# Nanobody replacements against a DUF192 domain-containing protein

The target is a DUF192 domain-containing protein from Rhodobacterales.

Target sequence: MVEKPDAVICQDDVVWLRGGWGRARFRVEVADEPAEQQLGLMFREDMPASSGMLFVYPEPRPASFWMENTLIPLDMLFFDDTGSLIRVHENAVPLDRTPLPGGDNVKAVLEVSAGMARALGILGVENESPGDAVIAHPSFDSTRTVFSCAGE

Starting nanobody, numbered sequentially along the chain: QVQLQESGGGLVQAGGSLKLSCTASGLTSRILAMGWFRQIARKKREFVASIEVKNGRTNYLDSVKGRFIISRDDAKNTLYLQMNSLKPEDTAVYYCAAIVFITDYGYYYAETYWGQGTQVTVSS

The two are predicted to dock like this:
């Protein structure tokens, strides 16, 4: 059987990441309304290693995140509307209100447990930025993405 | 604007129970989540438990899991913390907190409101 290298089965509560290191799957809550986005993972005391939260904007925009009221350490991965990684903030510090800028053209942000980006191989060598990942999820316009859902 | 008023604190012997209440007033339809924090003198305020309003998801500090139960009565806009099997280490001022969604012309944000606190003292 030959599997198409660029396609995965997509569901609203799942993201796929792909890079030179392989593929990874995360179960996500999707925050695509302003109230959901402002709450985020605030007041959460833990999160499974294979889980996360995907923040999705209606169109690309400048974005900056922070750790206000956020009790667990996170990696933050910022993606443009092609699903390409544009910025990673690893090991964001709980309760730290220092803004973490993600870039000017952010379509989505994936928050996962701290250490996941490095453990997967997304960051590679220490001086490389933004890192090696593309994301697949139904919230991206399939005509613009580099990593597409099957049956688009 | 949201105002929070705690009640139910007091003195209790180790092994005992207390139930804290926090009544919210004002713009309560904008509350996204509520929680309890506690503070021992000269230490950082510590998360205890929370509940998300929309989906009812609860979260607990590990050391209180199985002993404390957070709940909310939507009709009364009241948050509760049932504290069982209390230990001297639970002695603290307990604060109610609410995360409120604010819309300001041109942008959105969340703001945190705090109550004044209620003292819980657990004697050995």
């Amino acid at each position: 059987m030959v599997e198409k290298p660029d396609a995965v089965i997509c569901q609203d509560d799942v993201v796929w990441l792909r890079g030179g290191w392989g593929r990874a799957r995360f179960r996500v809550e999707v925050a695509d309304e302003p109230a959901e986005q402002q709450l985020g993972l605030m007041f959460r005391e833990d999160m499974p290693a294979s889980s996360g939260m995907l923040f999705v904007y209606p169109e690309p925009r400048p974005a900056s995140f922070w750790m206000e009221n956020t009790l667990i350490p996170l990696d933050m991965l910022f993606f443009d509307d092609t699903g390409s990684l544009i910025r990673v903030h690893e090991n964001a510090v709980p309760l730290d209100r220092t803004p973490l800028p993600g870039g000017d053209n952010v379509k989505a942000v994936l928050e996962v447990s701290a250490g996941m980006a490095r453990a997967l191989g997304i960051l590679g060598v220490e001086n490389e930025s933004p890192g090696d990942a593309v994301i697949a999820h139904p919230s991206f316009d399939s005509t613009r993405t580099v990593f597409s859902c099957a049956g688009e | 604007q949201v105002q929070l008023q705690e009640s139910g604190g007091g003195l209790v012997q180790a092994g005992g129970s207390l139930k804290l209440s926090c009544t919210a007033s004002g713009l309560t339809s904008r509350i996204l989540a509520m929680g309890w924090f506690r503070q021992i003198a000269r230490k950082k305020r510590e998360f205890v438990a929370s509940i998300e309003v929309k989906n009812g998801r609860t979260n607990y500090l590990d050391s209180v899991k199985g002993r404390f139960i957070i709940s909310r009565d939507d009709a009364k806009n009241t948050l509760y913390l049932q504290m069982n099997s209390l230990k001297p280490e639970d002695t603290a001022v307990y604060y109610c907190a609410a995360i409120v969604f604010i819309t300001d012309y041109g942008y959105y944000y969340a703001e945190t409101y705090w109550g004044q606190g209620t003292q819980v003292t657990v004697s050995s």

All structures and binding effects here are computed, not measured, and may be mistaken.

## Step 1: R57Y

Problem: What happens with R57Y in the nanobody's CDR2?

Solution: Predicted binding is far weaker than for the parent, the best design so far, which is the starting nanobody here. Arg57 forms a salt bridge with target Glu29 and lies against target Arg44 despite their like charges. Neutral tyrosine cannot keep that bridge, and the variant finds no reliable pose.

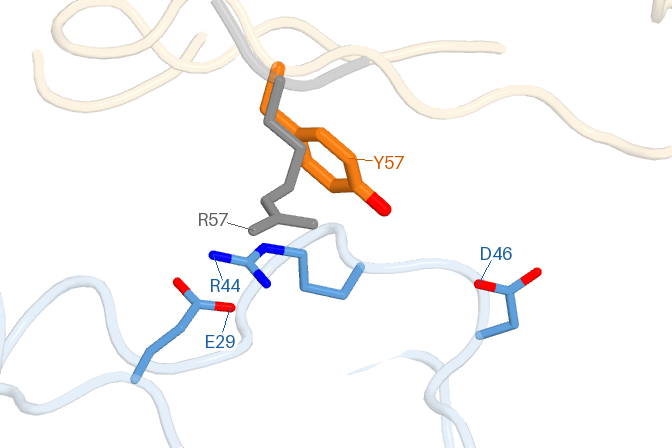
R57Y near target Glu29, Arg44 and Asp46, with the old side chain gray, the new one orange and target residues blue. The close-ups each come from a single predicted structure, whose polar contacts are dashed; the text follows the consensus of the predictions, so the two can differ.

## Step 2: Y108I

Problem: How does Y108I in CDR3 compare with the parent?

Solution: It is greatly inferior by the score. Tyr108 rests on Pro34 in a target helix. Isoleucine is hydrophobic but lacks the flat ring, and the model cannot place this variant with confidence.

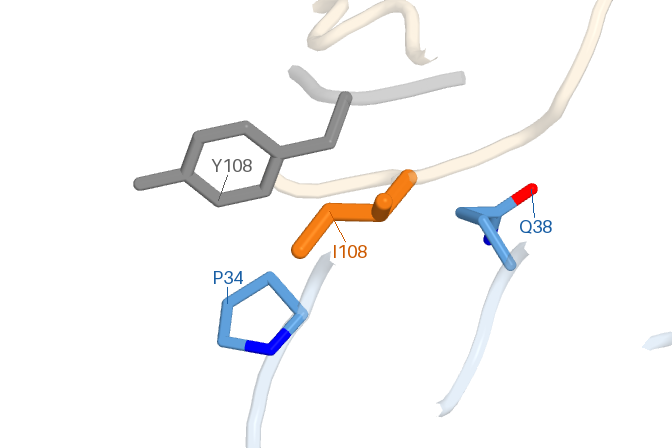
Y108I with target Pro34 and Gln38.

## Step 3: A110R

Problem: What does A110R do in CDR3?

Solution: It is predicted to impair binding severely. The backbone of Ala110 hydrogen-bonds to target Gln38, so this position sits close to the helix. A long, charged arginine may not fit there, and no convincing complex emerges.

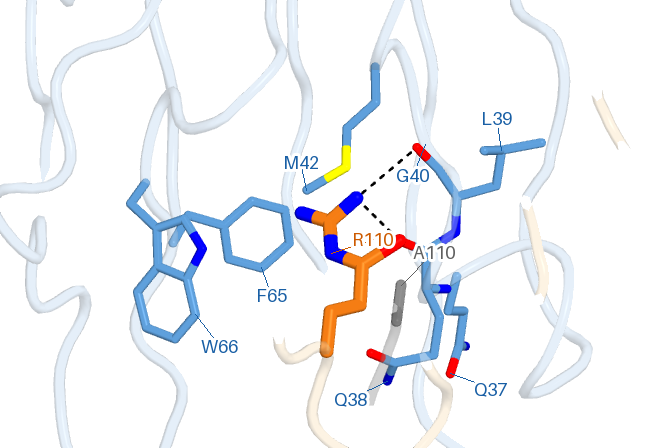
A110R amid target residues including Gln38, Met42 and Trp66.

## Step 4: R57K

Problem: How does the CDR2 replacement R57K fare?

Solution: The variant is less likely to bind, by the model. Lys57 stays against target Arg44, with the same charge clash, but loses the bridge to target Glu29. Nanobody Phe47 also gains contact with target Glu45. Together with R57Y, this suggests that arginine's reach and forked tip matter as well as its charge.

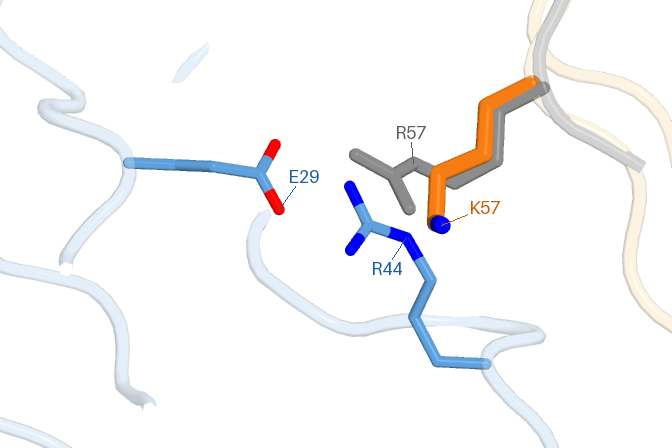
R57K with target Glu29 and Arg44.

## Step 5: L32I

Problem: What follows from L32I in CDR1?

Solution: Predicted binding becomes much weaker. Leu32 makes a hydrophobic contact with target Leu39, whereas the isoleucine variant has no dependable pose. The two residues are isomers, so branching next to the backbone may be what disturbs the fit.

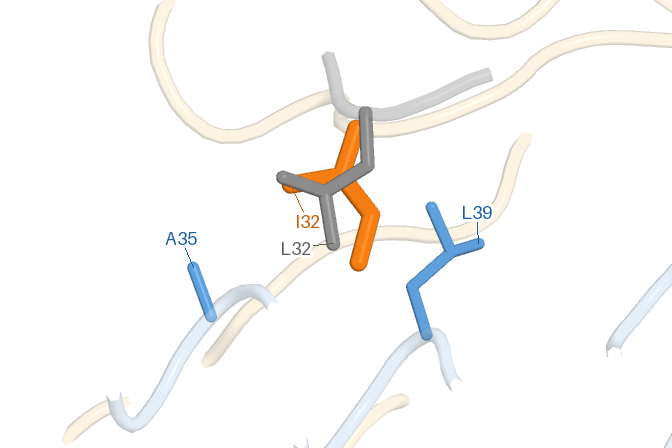
L32I with target Ala35 and Leu39.

## Step 6: E111Y

Problem: What is the effect of E111Y in CDR3?

Solution: By the score, the variant is far inferior. Glu111 has no steady contact with the target, yet with tyrosine the pose becomes uncertain. The contacts do not explain this.

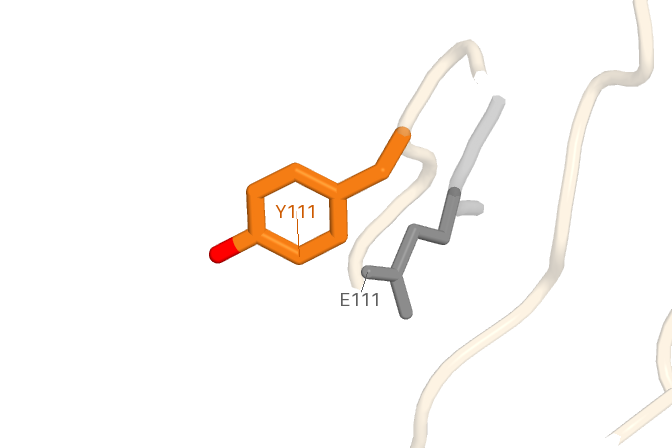
E111Y, with no target residue close enough to draw.

## Step 7: A110Y

Problem: How does CDR3 respond to A110Y?

Solution: The model finds binding much less likely. Where Ala110 holds target Gln38 through its backbone, tyrosine leaves no trustworthy pose. As with arginine, a large side chain probably crowds the site.

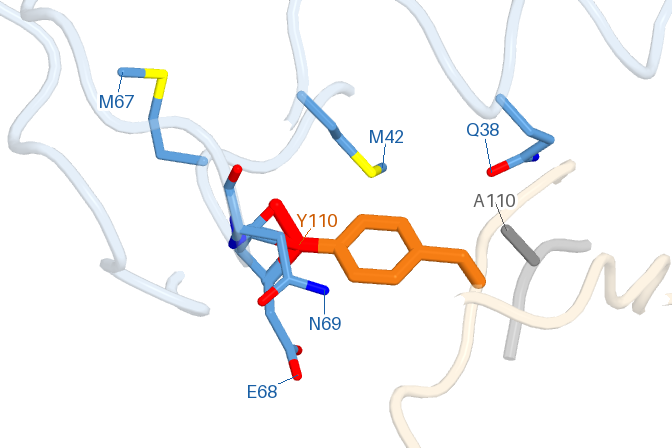
A110Y among target residues including Gln38, Met42 and Asn69.

## Step 8: I99A

Problem: What comes of I99A in CDR3?

Solution: This replacement is predicted to impair binding sharply. Ile99 nestles against target Leu39, Met42, Phe43 and Asn69. Alanine would likely leave a gap in this mostly hydrophobic patch, and the variant does not dock convincingly.

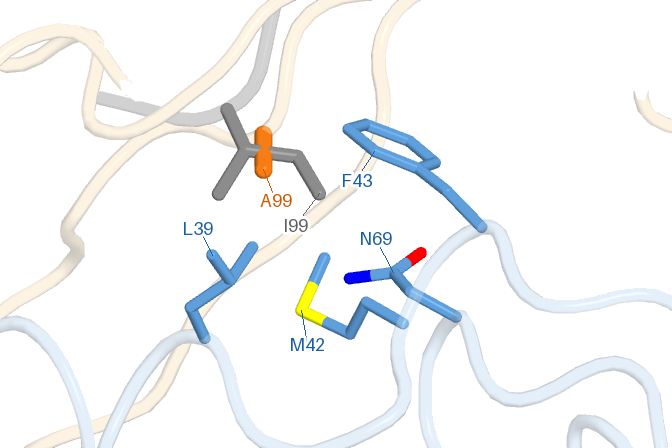
I99A with target Leu39, Met42, Phe43 and Asn69.

## Step 9: Y108V

Problem: Where does Y108V in CDR3 stand against the parent?

Solution: Its predicted binding is far weaker. The ring that rests on target Pro34 is gone, and no reliable pose remains. Valine and isoleucine both branch beside the backbone, which may restrict the loop's shape.

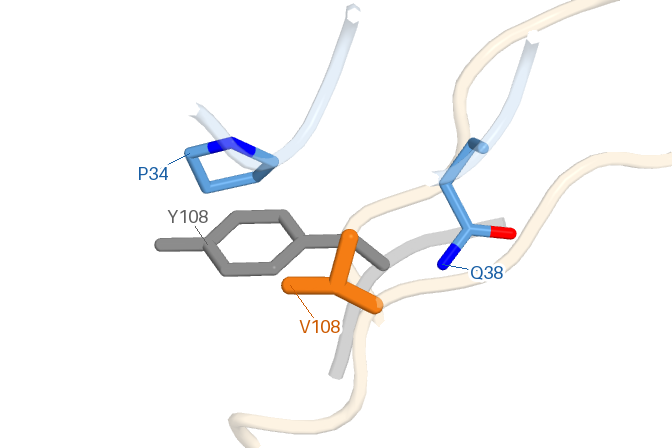
Y108V with target Pro34 and Gln38.

## Step 10: Y108D

Problem: What happens with Y108D in CDR3?

Solution: It is predicted to improve binding. Asp108 gives up tyrosine's contact with target Pro34, and its backbone hydrogen-bonds to target Gln38 instead. Nanobody Phe47 also gains contact with target Glu45.

The ring is therefore dispensable. Because the new bond comes from the backbone, aspartate may favor a loop shape that isoleucine and valine do not. The Y108D design becomes the parent.

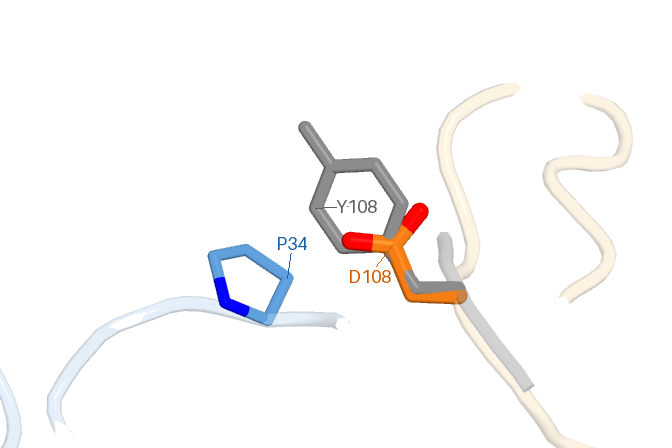
Y108D with target Pro34.

## Step 11: E111K

Problem: How does the CDR3 charge reversal E111K fare?

Solution: It is inferior to the new parent by the score. Neither Glu111 nor Lys111 touches the target steadily, and nanobody Ala33 and Phe47 even gain packing against target Phe43, so the contacts do not account for the result. Given E111Y as well, glutamate may support the loop indirectly.

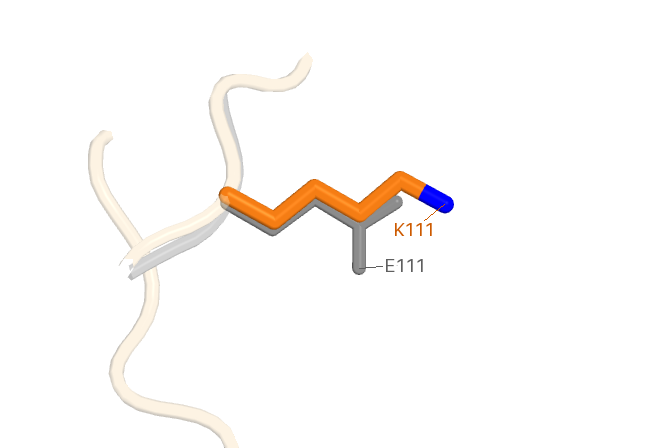
E111K, with no target residue near enough to show.

## Step 12: A110N

Problem: What does A110N do in CDR3?

Solution: Predicted binding is stronger. Asn110 keeps alanine's backbone bond to target Gln38, adds hydrogen bonds to that residue's side chain and backbone, and packs against target Met42. Elsewhere, nanobody Leu32 gains contact with target Ala35 and Gln38, while nanobody Ile99 loses contact with target Leu39.

A compact amide can both donate and accept hydrogen bonds, and it appears to fit where arginine and tyrosine are too large. The parent now carries Y108D/A110N.

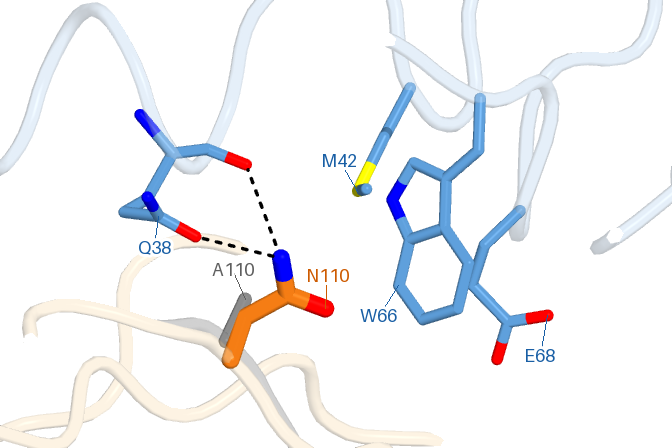
A110N with target Gln38, Met42, Trp66 and Glu68.

## Step 13: G35D

Problem: What is the effect of G35D in CDR1?

Solution: The variant is far less likely to bind, by the model. Gly35 only grazes target Phe43, and with aspartate no confident placement is found. The replacement probably pushes a charge into tight space beside that hydrophobic ring.

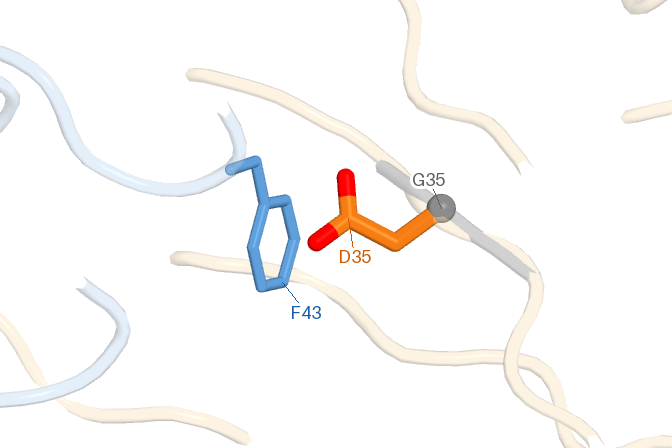
G35D near target Phe43, with the variant laid onto the parent's pose.

## Step 14: Y109S

Problem: How does Y109S in CDR3 compare with the parent?

Solution: Predicted binding is essentially unchanged. Tyrosine and serine each just brush target Gln38, although nanobody Asn110 loses its contact with target Met42 in the variant. The ring seems to contribute little, and the parent keeps Tyr109.

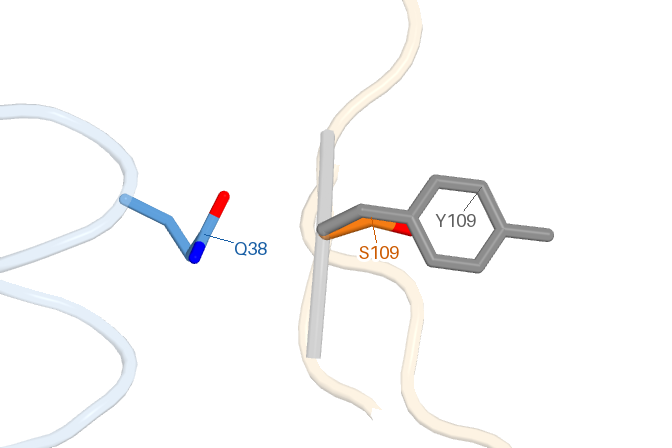
Y109S with target Gln38.

## Step 15: A33H

Problem: What follows from A33H in CDR1?

Solution: It is predicted to impair binding greatly. Ala33 lightly touches target Leu39 and Phe43, while the histidine variant has no settled pose. A light contact need not mean spare room, and a polar ring is probably too bulky here.

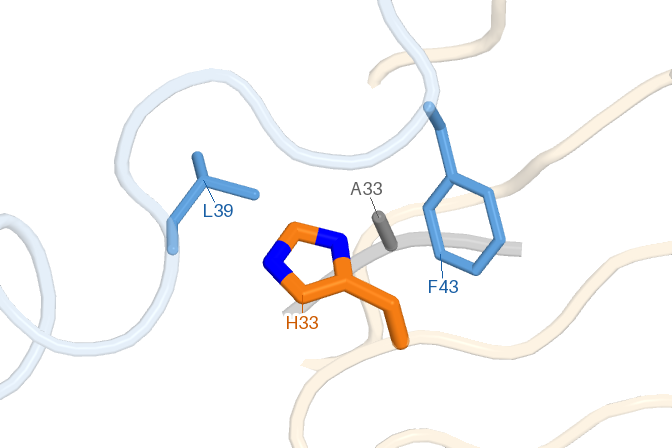
A33H with target Leu39 and Phe43.

## Step 16: I99A

Problem: What does I99A do in a CDR3 that carries Y108D/A110N?

Solution: Predicted binding is again much weaker. In this parent, Ile99 packs against target Met42, Phe43 and Asn69, and alanine once more leaves the pose uncertain. The added bonds to target Gln38 apparently cannot make up for the missing hydrophobic bulk.

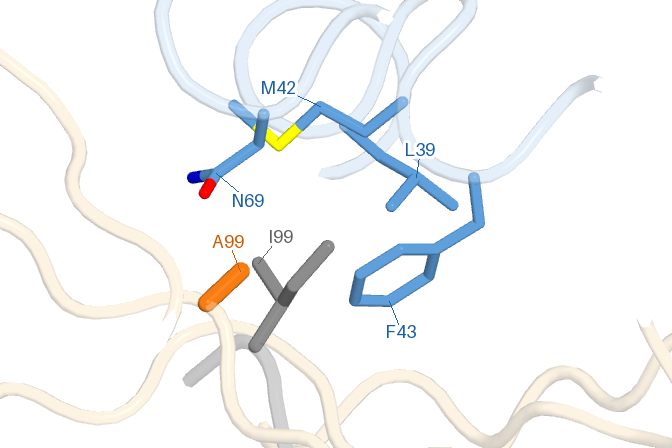
I99A in the Y108D/A110N parent, with target Leu39, Met42, Phe43 and Asn69.

## Step 17: T112S

Problem: How does T112S fare in CDR3?

Solution: By the score, it is far inferior. Thr112 hydrogen-bonds to target Asn69, whereas Ser112 only skims target Glu68 and Asn69. Both residues have a hydroxyl, so threonine's methyl group may hold it in position to bond.

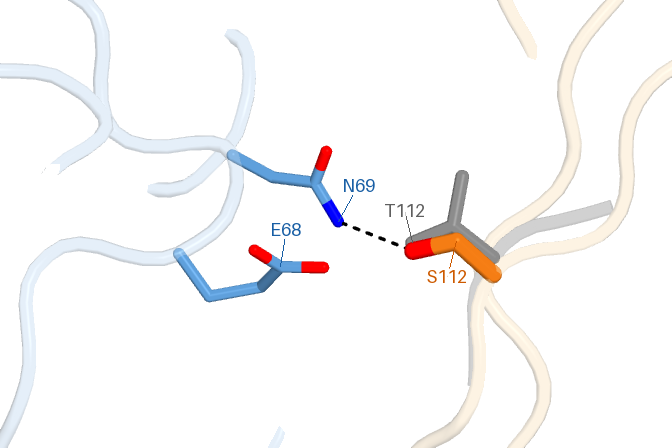
T112S with target Glu68 and Asn69.

## The resulting design

The best design overall carries Y108D/A110N. Its predicted binding is far stronger than that of the starting nanobody, and its modelled interface is moderately confident.

Final sequence: QVQLQESGGGLVQAGGSLKLSCTASGLTSRILAMGWFRQIARKKREFVASIEVKNGRTNYLDSVKGRFIISRDDAKNTLYLQMNSLKPEDTAVYYCAAIVFITDYGYDYNETYWGQGTQVTVSS

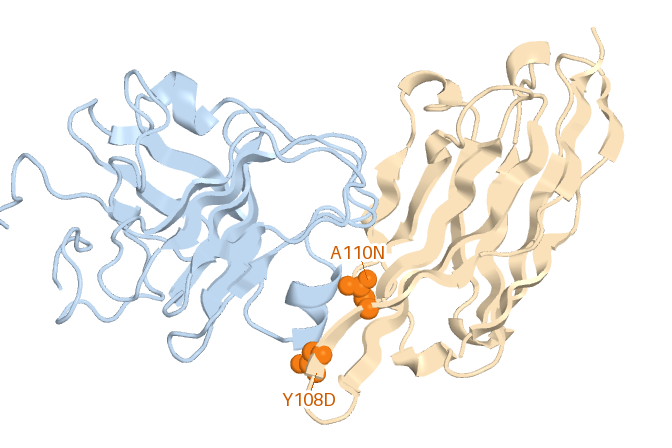
The whole final complex, with the target pale blue, the nanobody pale orange and the side chains changed from the start as orange spheres.

## What this target wants from a binder

The predictions favor a close hydrophobic fit around target Leu39, Met42 and Phe43, with leucine at nanobody position 32, the bulk of isoleucine at 99, and small residues at 33 and 35. At target Gln38 they favor hydrogen bonding from compact polar residues, Asp108 and Asn110. They also prefer nanobody Thr112 for bonding to target Asn69, and Arg57 for bridging to target Glu29.

Other contacts in the model go untested. Nanobody Phe37, Phe47 and Ser50 surround target Phe43, and nanobody Phe101 lies on the target helix. Nanobody Glu52 and Lys54 pair with target Arg44 and Glu33, respectively.

The predictions disfavor large side chains at nanobody positions 33 and 110, aspartate at 35, isoleucine at 32, and isoleucine or valine at 108. They also argue against shrinking Ile99 or Thr112, and against tyrosine or lysine in place of Arg57 or Glu111, even though Glu111 makes no steady target contact.